Antibody mutants against a bacterial dehydrogenase domain protein

Target, the D-isomer specific 2-hydroxyacid dehydrogenase NAD-binding domain-containing protein from Bacteria: MYINKDIDYIKYLKDKEIVIFGAGHIGKKGYARLKGFGYCVIAFCDNDEKKQEQVLFGLKIISVEELKKLNNDQIVIILCSNYEREIRYQLYDQNIYNFISISQIDFGGGKNITMNNILHFSRNWVSLEER

Starting antibody, heavy chain (HC) then light chain (LC), each numbered sequentially: VH: EVQLVESGGGLVKPGGSLKLSCAASGFTFRGSAISWVRQTPEKRLEWVAMIILIVDTIYYPDSVKGRFTISRDNAKNTLYLQMSSLRSEDTAMYYCARVGQASGGTYWGQGTLVTVSA VL: DIQMTQSPASQSASLGESVTITCLASQTIGKALAWYQQKPGKSPQLLIYAAALLEDGVPSRFSGSGSGTKFSFKISSLQAEDFVSYYCQQSVNWVSTFGGGTKLEIK

The two are predicted to dock like this:
Amino acid sequence: MYINKDIDYIKYLKDKEIVIFGAGHIGKKGYARLKGFGYCVIAFCDNDEKKQEQVLFGLKIISVEELKKLNNDQIVIILCSNYEREIRYQLYDQNIYNFISISQIDFGGGKNITMNNILHFSRNWVSLEER
Amino acid sequence: EVQLVESGGGLVKPGGSLKLSCAASGFTFRGSAISWVRQTPEKRLEWVAMIILIVDTIYYPDSVKGRFTISRDNAKNTLYLQMSSLRSEDTAMYYCARVGQASGGTYWGQGTLVTVSA
Amino acid sequence: DIQMTQSPASQSASLGESVTITCLASQTIGKALAWYQQKPGKSPQLLIYAAALLEDGVPSRFSGSGSGTKFSFKISSLQAEDFVSYYCQQSVNWVSTFGGGTKLEIK
């Protein structure tokens, strides 16, 4: 049995508050996808201290330290970054486990994050990694 | 089980004040989005306050802004709606609701009646 | 504020028939639209969220469709308990507005 086939993350998210980890290009696209489906985001999280001084789409961009203070069982963190692997390890080290990748969400109409969308994110991820 | 119990409704004269309570249980209160919605005698539904508890963000429609104030007591898992400068058009059944994404999983209390009459 | 125009305001139908209720939004709301049933003396009960997703425990004779500004709600094979009131609600950016409601009456 394929566990991922049995999880509809759009339905899972219906009673959750959403934080997007990644306030860059991929994060903005993830926000647009959620908003187009009718889902709201309460904050962005990003490690870049320059971004943490800014507001994106009217939402605060918070640090992992601030995220840790807010976090509870009603929050889901959606990873929207080329640095997803590194962010997963960072969150594990902070004892934060309530996260999923934007790529795990089926937005309906047979349009999961496709191979084309994944490759686009991967190209952006490689570019951010080179920084 | 999600439960929301409104109280504090009653009869009040125009210009008066009333404080409504919404006692919540069966979900993590401080991680929730909760709304006050009223239903008029004409059966129209109107939101009148919204709070996203984890980030303490509050919204009001123009019709009640400056007259209604939402507040909370996390220790009691209770949301309040302080209503002042009440008008006859504020007469309604007042509900609190735990609000989900795109309304998914939204659950309403039974309501408390507010009557504003001379 | 986003205005929701719900039609019709009332509708008569017979058992076993199908009915369709429409909501129009004054601006795009994506899929941030819900449908509620309200029985007399009760609070609204969620049927459909995110325009087309059936809430758990809701019979499959209820369905929703649409995105953007035009939304439809359909009841197939009307049952006696379905002759009550229905409301649409938009919920973009945490705030909500409701349609004016539709009272469904048995013919």
């Amino acid at each position: 049995m394929y566990i991922n086939k049995d999880i509809d993350y759009i339905k899972y998210l219906k009673d959750k508050e959403i934080v997007i980890f990644g306030a860059g290009h991929i994060g903005k696209k993830g926000y647009a996808r959620l908003k187009g489906f009718g889902y709201c985001v309460i904050a962005f999280c990003d490690n870049d201290e320059k971004k943490q001084e800014q507001v994106l789409f009217g939402l605060k961009i918070i640090s992992v330290e601030e995220l840790k203070k807010l976090n509870n069982d009603q929050i889901v963190i959606i990873l929207c970054s080329n640095y997803e692997r590194e962010i997963r390890y960072q969150l594990y080290d902070q004892n934060i486990y309530n996260f999923i990748s934007i790529s795990q969400i089926d937005f309906g109409g047979g349009k999961n994050i496709t191979m084309n969308n994944i490759l686009h994110f991967s190209r952006n991820w490689v570019s951010l990694e080179e920084r | 089980e999600v439960q929301l119990v409104e109280s504090g409704g009653g009869l009040v004269k125009p210009g008066g004040s009333l404080k409504l309570s919404c006692a919540a249980s069966g979900f993590t209160f401080r991680g929730s989005a909760i709304s006050w919605v009223r239903q008029t005698p004409e059966k129209r539904l109107e939101w009148v306050a919204m709070i996203i508890l984890i980030v303490d963000t509050i919204y009001y429609p123009d019709s009640v802004k400056g007259r209604f104030t939402i507040s909370r007591d996390n220790a009691k898992n209770t949301l309040y709606l302080q209503m002042s400068s009440l008008r006859s058009e504020d007469t309604a059944m007042y509900y609190c609701a735990r609000v989900g994404q795109a309304s998914g999983g939204t659950y309403w209390g039974q309501g408390t009646l507010v009557t504003v009459s001379a | 504020d986003i205005q929701m125009t719900q039609s019709p305001a009332s509708q008569s139908a017979s058992l076993g028939e199908s009915v369709t209720i429409t909501c129009l939004a004054s601006q795009t709301i994506g899929k941030a639209l819900a449908w509620y049933q309200q029985k007399p003396g009760k609070s609204p009960q969620l049927l459909i969220y995110a325009a087309a997703l059936l809430e758990d425990g809701v019979p499959s004779r209820f369905s929703g469709s649409g995105s953007g500004t035009k939304f439809s709600f359909k009841i197939s094979s009307l049952q006696a308990e379905d002759f009550v009131s229905y409301y649409c609600q938009q919920s973009v950016n945490w705030v909500s507005t409701f349609g004016g409601g539709t009272k469904l009456e048995i013919k």

All structures and effects described here were computed from models of the interface; none was measured in an experiment.

1. The first mutant carries two light-chain mutations, LC Lys31 to Thr in CDR-L1 and LC Leu53 to Tyr in CDR-L2. Lys31 pairs backbone to backbone with target Gly36 and rests on target Phe37, which Leu53 also covers. Carrying Lys31 to Thr and Leu53 to Tyr, the binder is predicted to bind worse than the starting design, which stays the current lead. Thr31 keeps the backbone pairing but leaves Phe37, and Tyr53 moves to target Ile10 as the pose shifts. The likely cost is lost hydrophobic cover over Phe37, though the two mutations can't be separated.

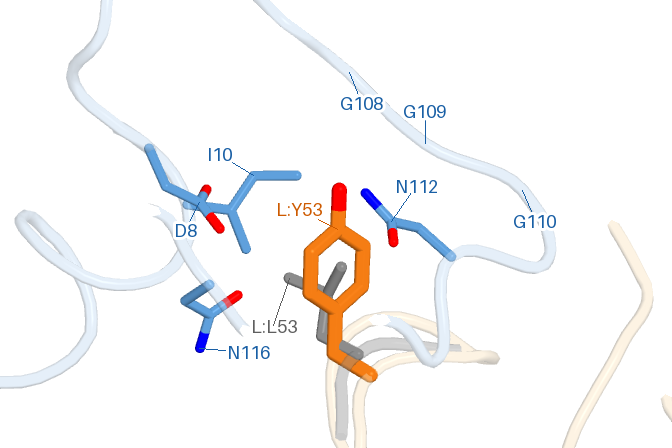
LC Leu53 to Tyr, old side chain gray and new one orange, with target residues including Asp8, Ile10 and Asn112 in blue. Throughout, dashed lines are the polar contacts of just the one model drawn; the text follows the consensus of the predictions, so the two can differ.

2. Next come HC Val55 to Ile in CDR-H2 and LC Tyr49 to Asp in the light-chain framework. Val55 packs against target Ile42, and Tyr49 lies against target Lys14. Val55 to Ile with Tyr49 to Asp, against the target: strongly unfavorable, by prediction. The current lead is unchanged. The model no longer places this mutant on the target with any confidence, so there are no new contacts to read. One plausible factor is that Asp is much smaller than Tyr and gives up its aromatic packing surface.

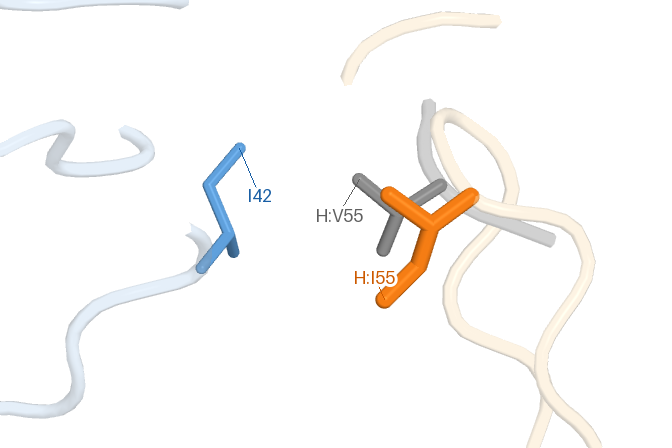
HC Val55 to Ile, laid onto the earlier design's pose, with target Ile42.

3. This mutant combines HC Gln101 to Trp in CDR-H3 with LC Lys31 to Asn. Gln101 is busy: its backbone pairs with that of target Lys14, its side chain hydrogen-bonds to the backbone of target Lys16 and Cys40, and it packs on Lys14, Tyr39 and Cys40. Lys31 has the Gly36 and Phe37 contacts described above. Here's my read on Gln101 to Trp plus Lys31 to Asn: probably a loss in predicted affinity, so the lead stands. Asn31 keeps both of its predecessor's contacts. Trp101 packs on target Gly38 and Tyr39 but makes none of the old hydrogen bonds. Trp's bulky, mostly nonpolar side chain probably can't replace what the amide of Gln offers.

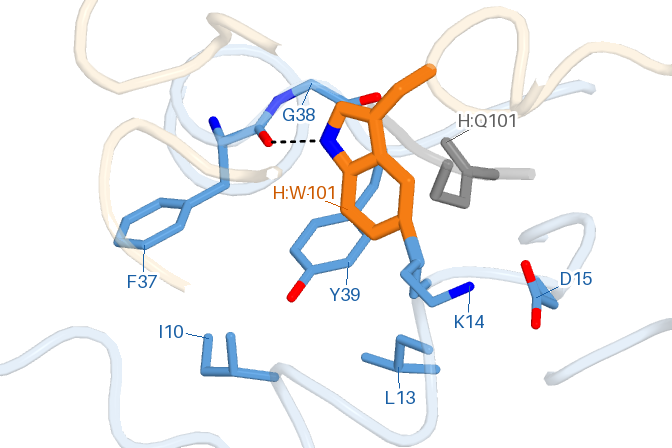
HC Gln101 to Trp, with target residues including Lys14, Gly38 and Tyr39.

4. Two light-chain aromatics change here: LC Tyr49 to Glu, and LC Trp94 to Tyr in CDR-L3. Tyr49 packs on target Lys14, while Trp94 packs on target Glu17 and Cys40. For binding to the target, Tyr49 to Glu with Trp94 to Tyr is predicted to be severely detrimental, and the current lead holds. Again the model offers no trustworthy placement. An acid near Lys14 might have been expected to help, so charge alone doesn't explain this; losing the aromatic ring at position 49 may matter more.

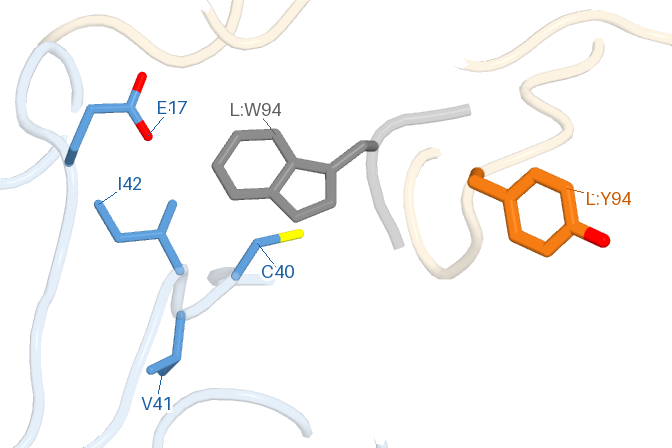
LC Trp94 to Tyr, laid onto the earlier design's pose, with target Glu17, Cys40, Val41 and Ile42.

5. The mutations are HC Gly104 to Glu in CDR-H3 and LC Lys31 to Val. Gly104 only grazes target Lys14, and Lys31 still has its backbone pairing with Gly36 and its packing on Phe37. Here's the takeaway for Gly104 to Glu with Lys31 to Val: predicted binding deteriorates badly, and the lead is kept. The complex can't be modelled reliably, and the earlier contacts don't explain so large a drop or say which mutation drives it.

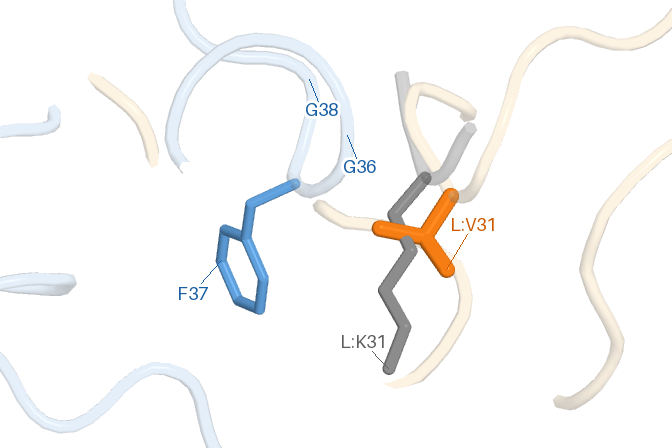
LC Lys31 to Val, laid onto the earlier design's pose, with target Gly36, Phe37 and Gly38.

6. Both mutations are in the heavy chain: HC Val55 to Ser and HC Ala102 to Leu, the latter in CDR-H3. Val55 packs on target Ile42; Ala102 pairs with the backbone of target Gly38 and packs on Gly38 and Tyr39. I'd call Val55 to Ser with Ala102 to Leu a winner for predicted binding to the target, and this mutant becomes the current lead. The Ser55 side chain hydrogen-bonds to the backbone of target Ile42 and Lys60 and packs on Leu59. Leu102 reaches Ile10 and Phe37 as well as Gly38 and Tyr39. The pose shifts, and LC Lys31, Ala50 and Leu53 lose their earlier contacts. The gain probably reflects a small polar group at 55, a larger hydrophobic one at 102, or both.

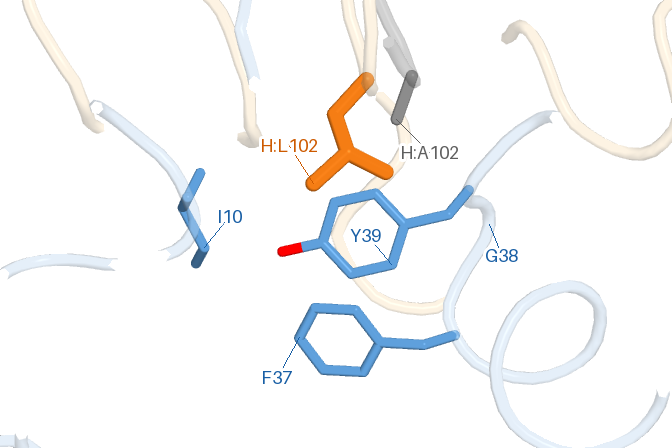
HC Ala102 to Leu, with target Ile10, Phe37, Gly38 and Tyr39.

7. Now HC Arg98 to Tyr and HC Gly100 to Ala, both in CDR-H3. The Arg98 side chain hydrogen-bonds to the backbone of target Asp15, forms a salt bridge with target Glu17 and packs on Gln74. Gly100 has only a marginal contact with Lys14. Carrying Arg98 to Tyr and Gly100 to Ala, the binder is predicted to bind far worse than the current lead, which remains in place. No dependable pose emerges. Tyr has no positive charge to offer Glu17, a likely part of the loss.

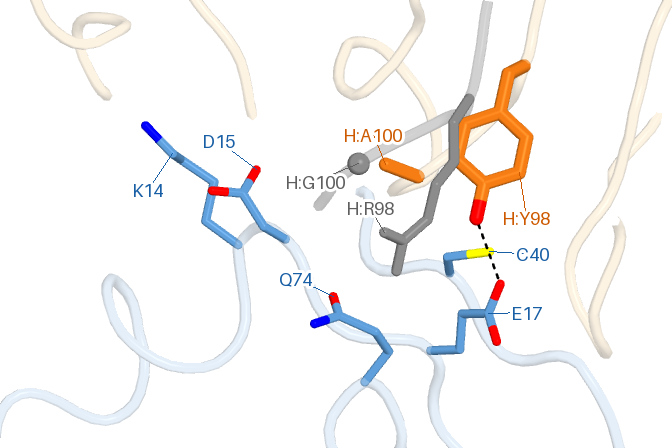
HC Arg98 to Tyr and HC Gly100 to Ala, with target residues including Asp15, Glu17 and Gln74.

8. Two acids enter CDR-H2: HC Ser55 to Asp and HC Thr57 to Asp. Ser55 holds the backbone of target Ile42 and Lys60 and packs on Leu59; the Thr57 side chain hydrogen-bonds to the backbone of target Gly58. Ser55 to Asp with Thr57 to Asp, against the target: highly unfavorable in the prediction, leaving the lead as it was. The modelled complex loses its reliable placement. Neutral hydroxyls probably suit these backbone contacts better than charged groups, which are costly to strip of water.

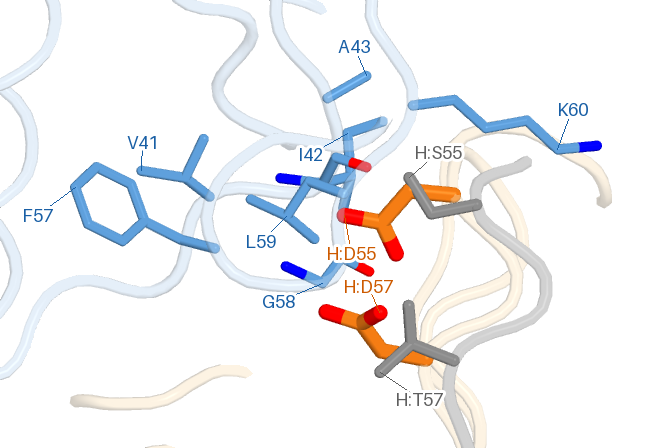
HC Ser55 to Asp and HC Thr57 to Asp, laid onto the earlier design's pose, with target residues including Ile42, Gly58 and Lys60.

9. HC Ser55 to Asp returns, now with LC Ser91 to Asp in CDR-L3. Ser55 has the same contacts as before, and Ser91 lies at the margin of target Cys40. Here's my read on Ser55 to Asp plus Ser91 to Asp: probably a large loss in predicted affinity, and the lead is unchanged. Once more there is no pose to trust. The shared mutation makes Asp55 a suspect, probably for the same charge penalty, but neither mutant tests it alone.

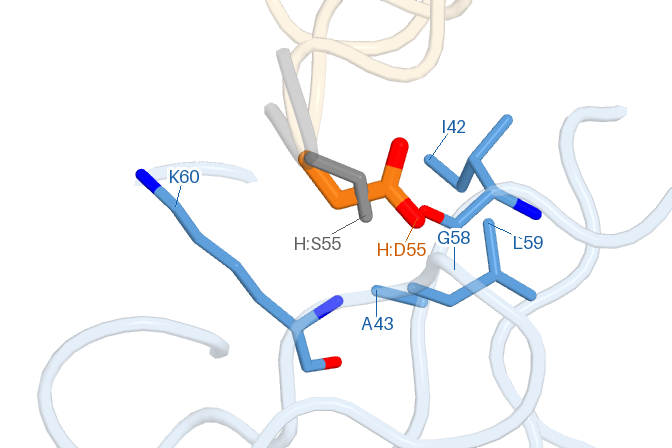
HC Ser55 to Asp, laid onto the earlier design's pose, with target Ile42, Ala43, Gly58, Leu59 and Lys60.

10. The pair is HC Tyr107 to Ala in CDR-H3 and LC Asp56 to Gly in CDR-L2. In the current lead both old residues sit at the fringe, Tyr107 near target Asp15 and Asp56 near target Lys11. For binding to the target, Tyr107 to Ala with Asp56 to Gly is predicted to be neutral, and the lead is retained. Neither new residue makes a lasting contact, while HC Ser32 gains a hydrogen bond to target Gln74. Little was probably lost because little was engaged.

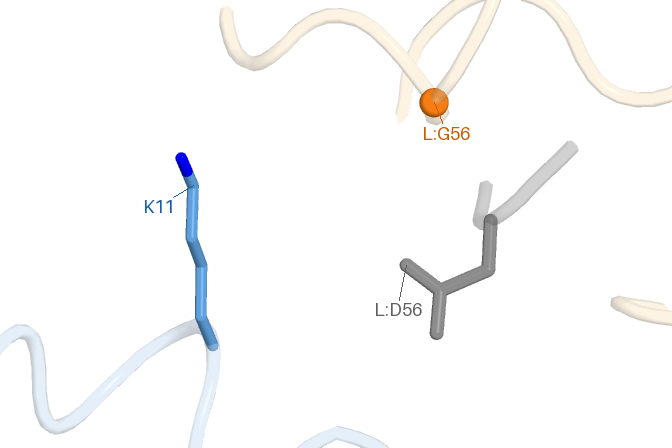
LC Asp56 to Gly, with target Lys11.

11. This mutant has HC Ser55 to Gly and HC Leu102 to Ile. Ser55 makes its backbone hydrogen bonds to Ile42 and Lys60, and Leu102 packs on target Ile10, Phe37, Gly38 and Tyr39. Here's the takeaway for Ser55 to Gly with Leu102 to Ile: predicted binding deteriorates sharply, so the lead survives. The model can't settle on a pose. Gly has no side chain with which to replace Ser55's hydrogen bonds, a likely contributor, but the share due to Ile102 is unknown.

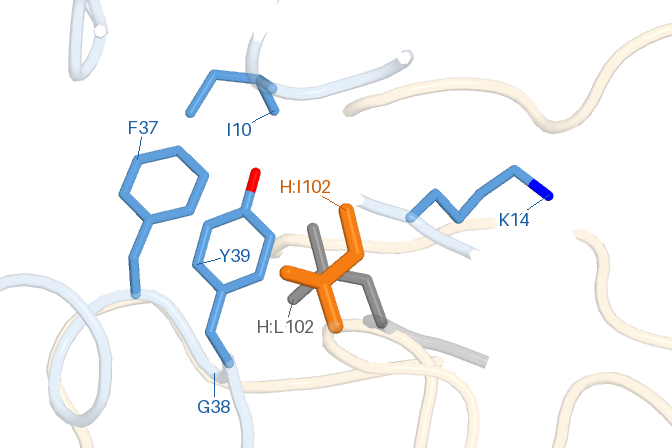
HC Leu102 to Ile, with target residues including Ile10, Phe37 and Tyr39.

12. One mutation falls in each chain: HC Gly31 to Val in CDR-H1 and LC Trp94 to Asp in CDR-L3. Gly31 gives a backbone hydrogen bond to target Gln74, and Trp94 packs on target Cys40 and Val41. I'd call Gly31 to Val with Trp94 to Asp a winner for predicted binding to the target, and it becomes the current lead. Val31 packs on target Leu70 and Ile75, and Asp94 forms a salt bridge with target Lys35. The pose shifts, with HC Arg30 reaching Leu70. Hydrophobic matching at 31 and opposite charges at 94 both plausibly help, in unknown proportion.

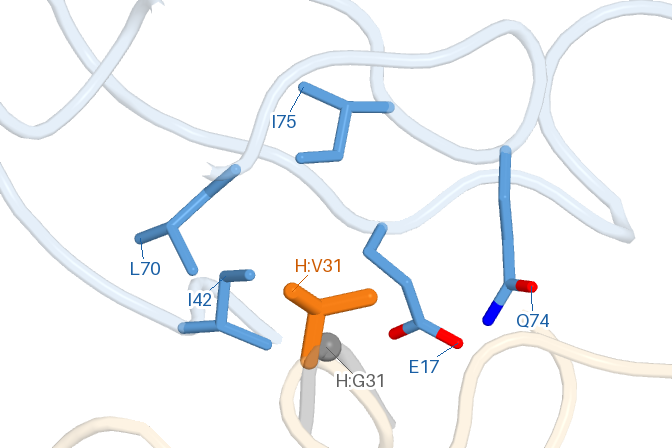
HC Gly31 to Val, the old binder laid onto the new pose, with target residues including Leu70, Gln74 and Ile75.

13. The light chain takes LC Lys31 to Ile and LC Glu55 to Asp, the latter in CDR-L2. Lys31 no longer has a steady contact in this lead, while Glu55 forms a salt bridge with target Lys14. Carrying Lys31 to Ile and Glu55 to Asp, the binder is predicted to bind about like the current lead, which is kept. Ile31 packs on target Phe37, and Asp55 preserves the salt bridge. Either acid probably satisfies Lys14.

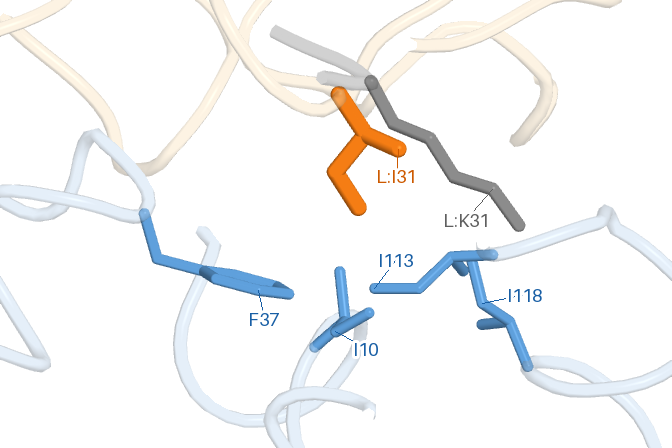
LC Lys31 to Ile, with target Ile10, Phe37, Ile113 and Ile118.

14. Here HC Ser55 to Gln joins HC Leu102 to Tyr. Ser55 hydrogen-bonds to the backbone of Ile42 and Lys60 and packs on Leu59 and Lys60; Leu102 packs on Ile10, Gly38 and Tyr39. Ser55 to Gln with Leu102 to Tyr, against the target: unfavorable, by prediction, and the lead stays. Gln55 keeps only its Lys60 contacts. Tyr102 packs on Ile10, Phe37 and Tyr39 and pairs with the Gly38 backbone, but the pose shifts and LC Asp56 loses a salt bridge with Lys14. The longer Gln probably fits less well than Ser.

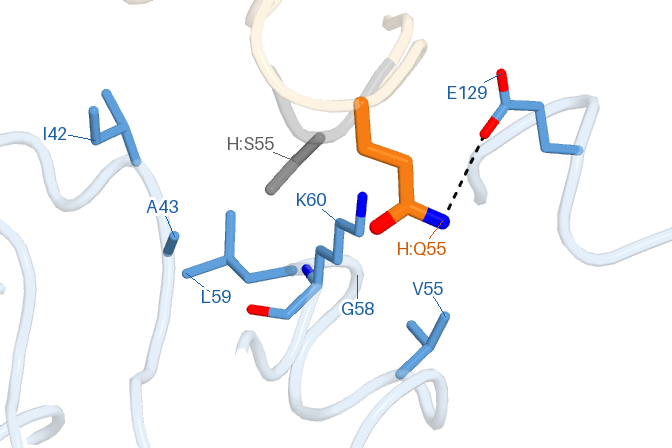
HC Ser55 to Gln, with target residues including Ile42, Leu59 and Lys60.

The best design overall is the mutant from paragraph 12, predicted to bind far better than the start. It carries HC Gly31 to Val, HC Val55 to Ser, HC Ala102 to Leu and LC Trp94 to Asp.

Final antibody, heavy chain then light chain: VH: EVQLVESGGGLVKPGGSLKLSCAASGFTFRVSAISWVRQTPEKRLEWVAMIILISDTIYYPDSVKGRFTISRDNAKNTLYLQMSSLRSEDTAMYYCARVGQLSGGTYWGQGTLVTVSA VL: DIQMTQSPASQSASLGESVTITCLASQTIGKALAWYQQKPGKSPQLLIYAAALLEDGVPSRFSGSGSGTKFSFKISSLQAEDFVSYYCQQSVNDVSTFGGGTKLEIK

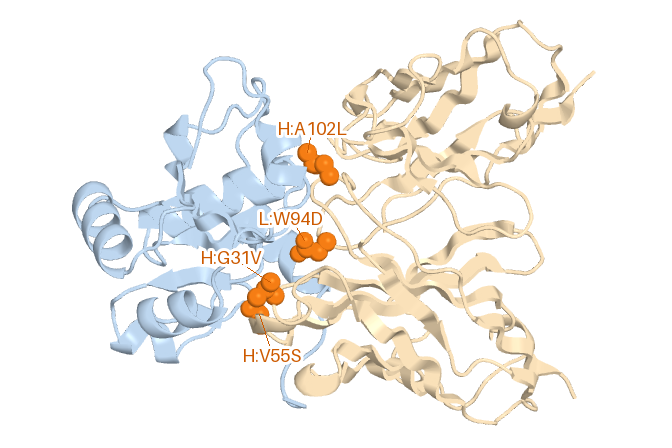
The whole final complex, target pale blue and binder pale orange, with the side chains that differ from the start as orange spheres.

What this target wants from a binder, as far as the predictions go, is a heavy chain that mixes hydrophobic packing with precise polar contacts. At HC 55 they favor small, polar Ser; Asp, Gly and Gln all fared worse, though always alongside another mutation. At HC 102 they favor Leu over Ile or Tyr, with the same caveat, since position 55 changed each time. A hydrophobic Val at HC 31 suits target Leu70 and Ile75. HC Arg98 and Gln101 are best left alone: one answers Glu17, the other holds the target's backbone, and the mutants that replaced them lost ground.

On the light chain, an acid at 94 can meet Lys35 and an acid at 55 can meet Lys14. Tyr49 is worth keeping, since both mutants with an acid there did far worse, each with a second mutation. LC 31 looks tolerant only in the final pose. The main things to avoid are acids at HC 55 and the loss of side chains that already hold the target.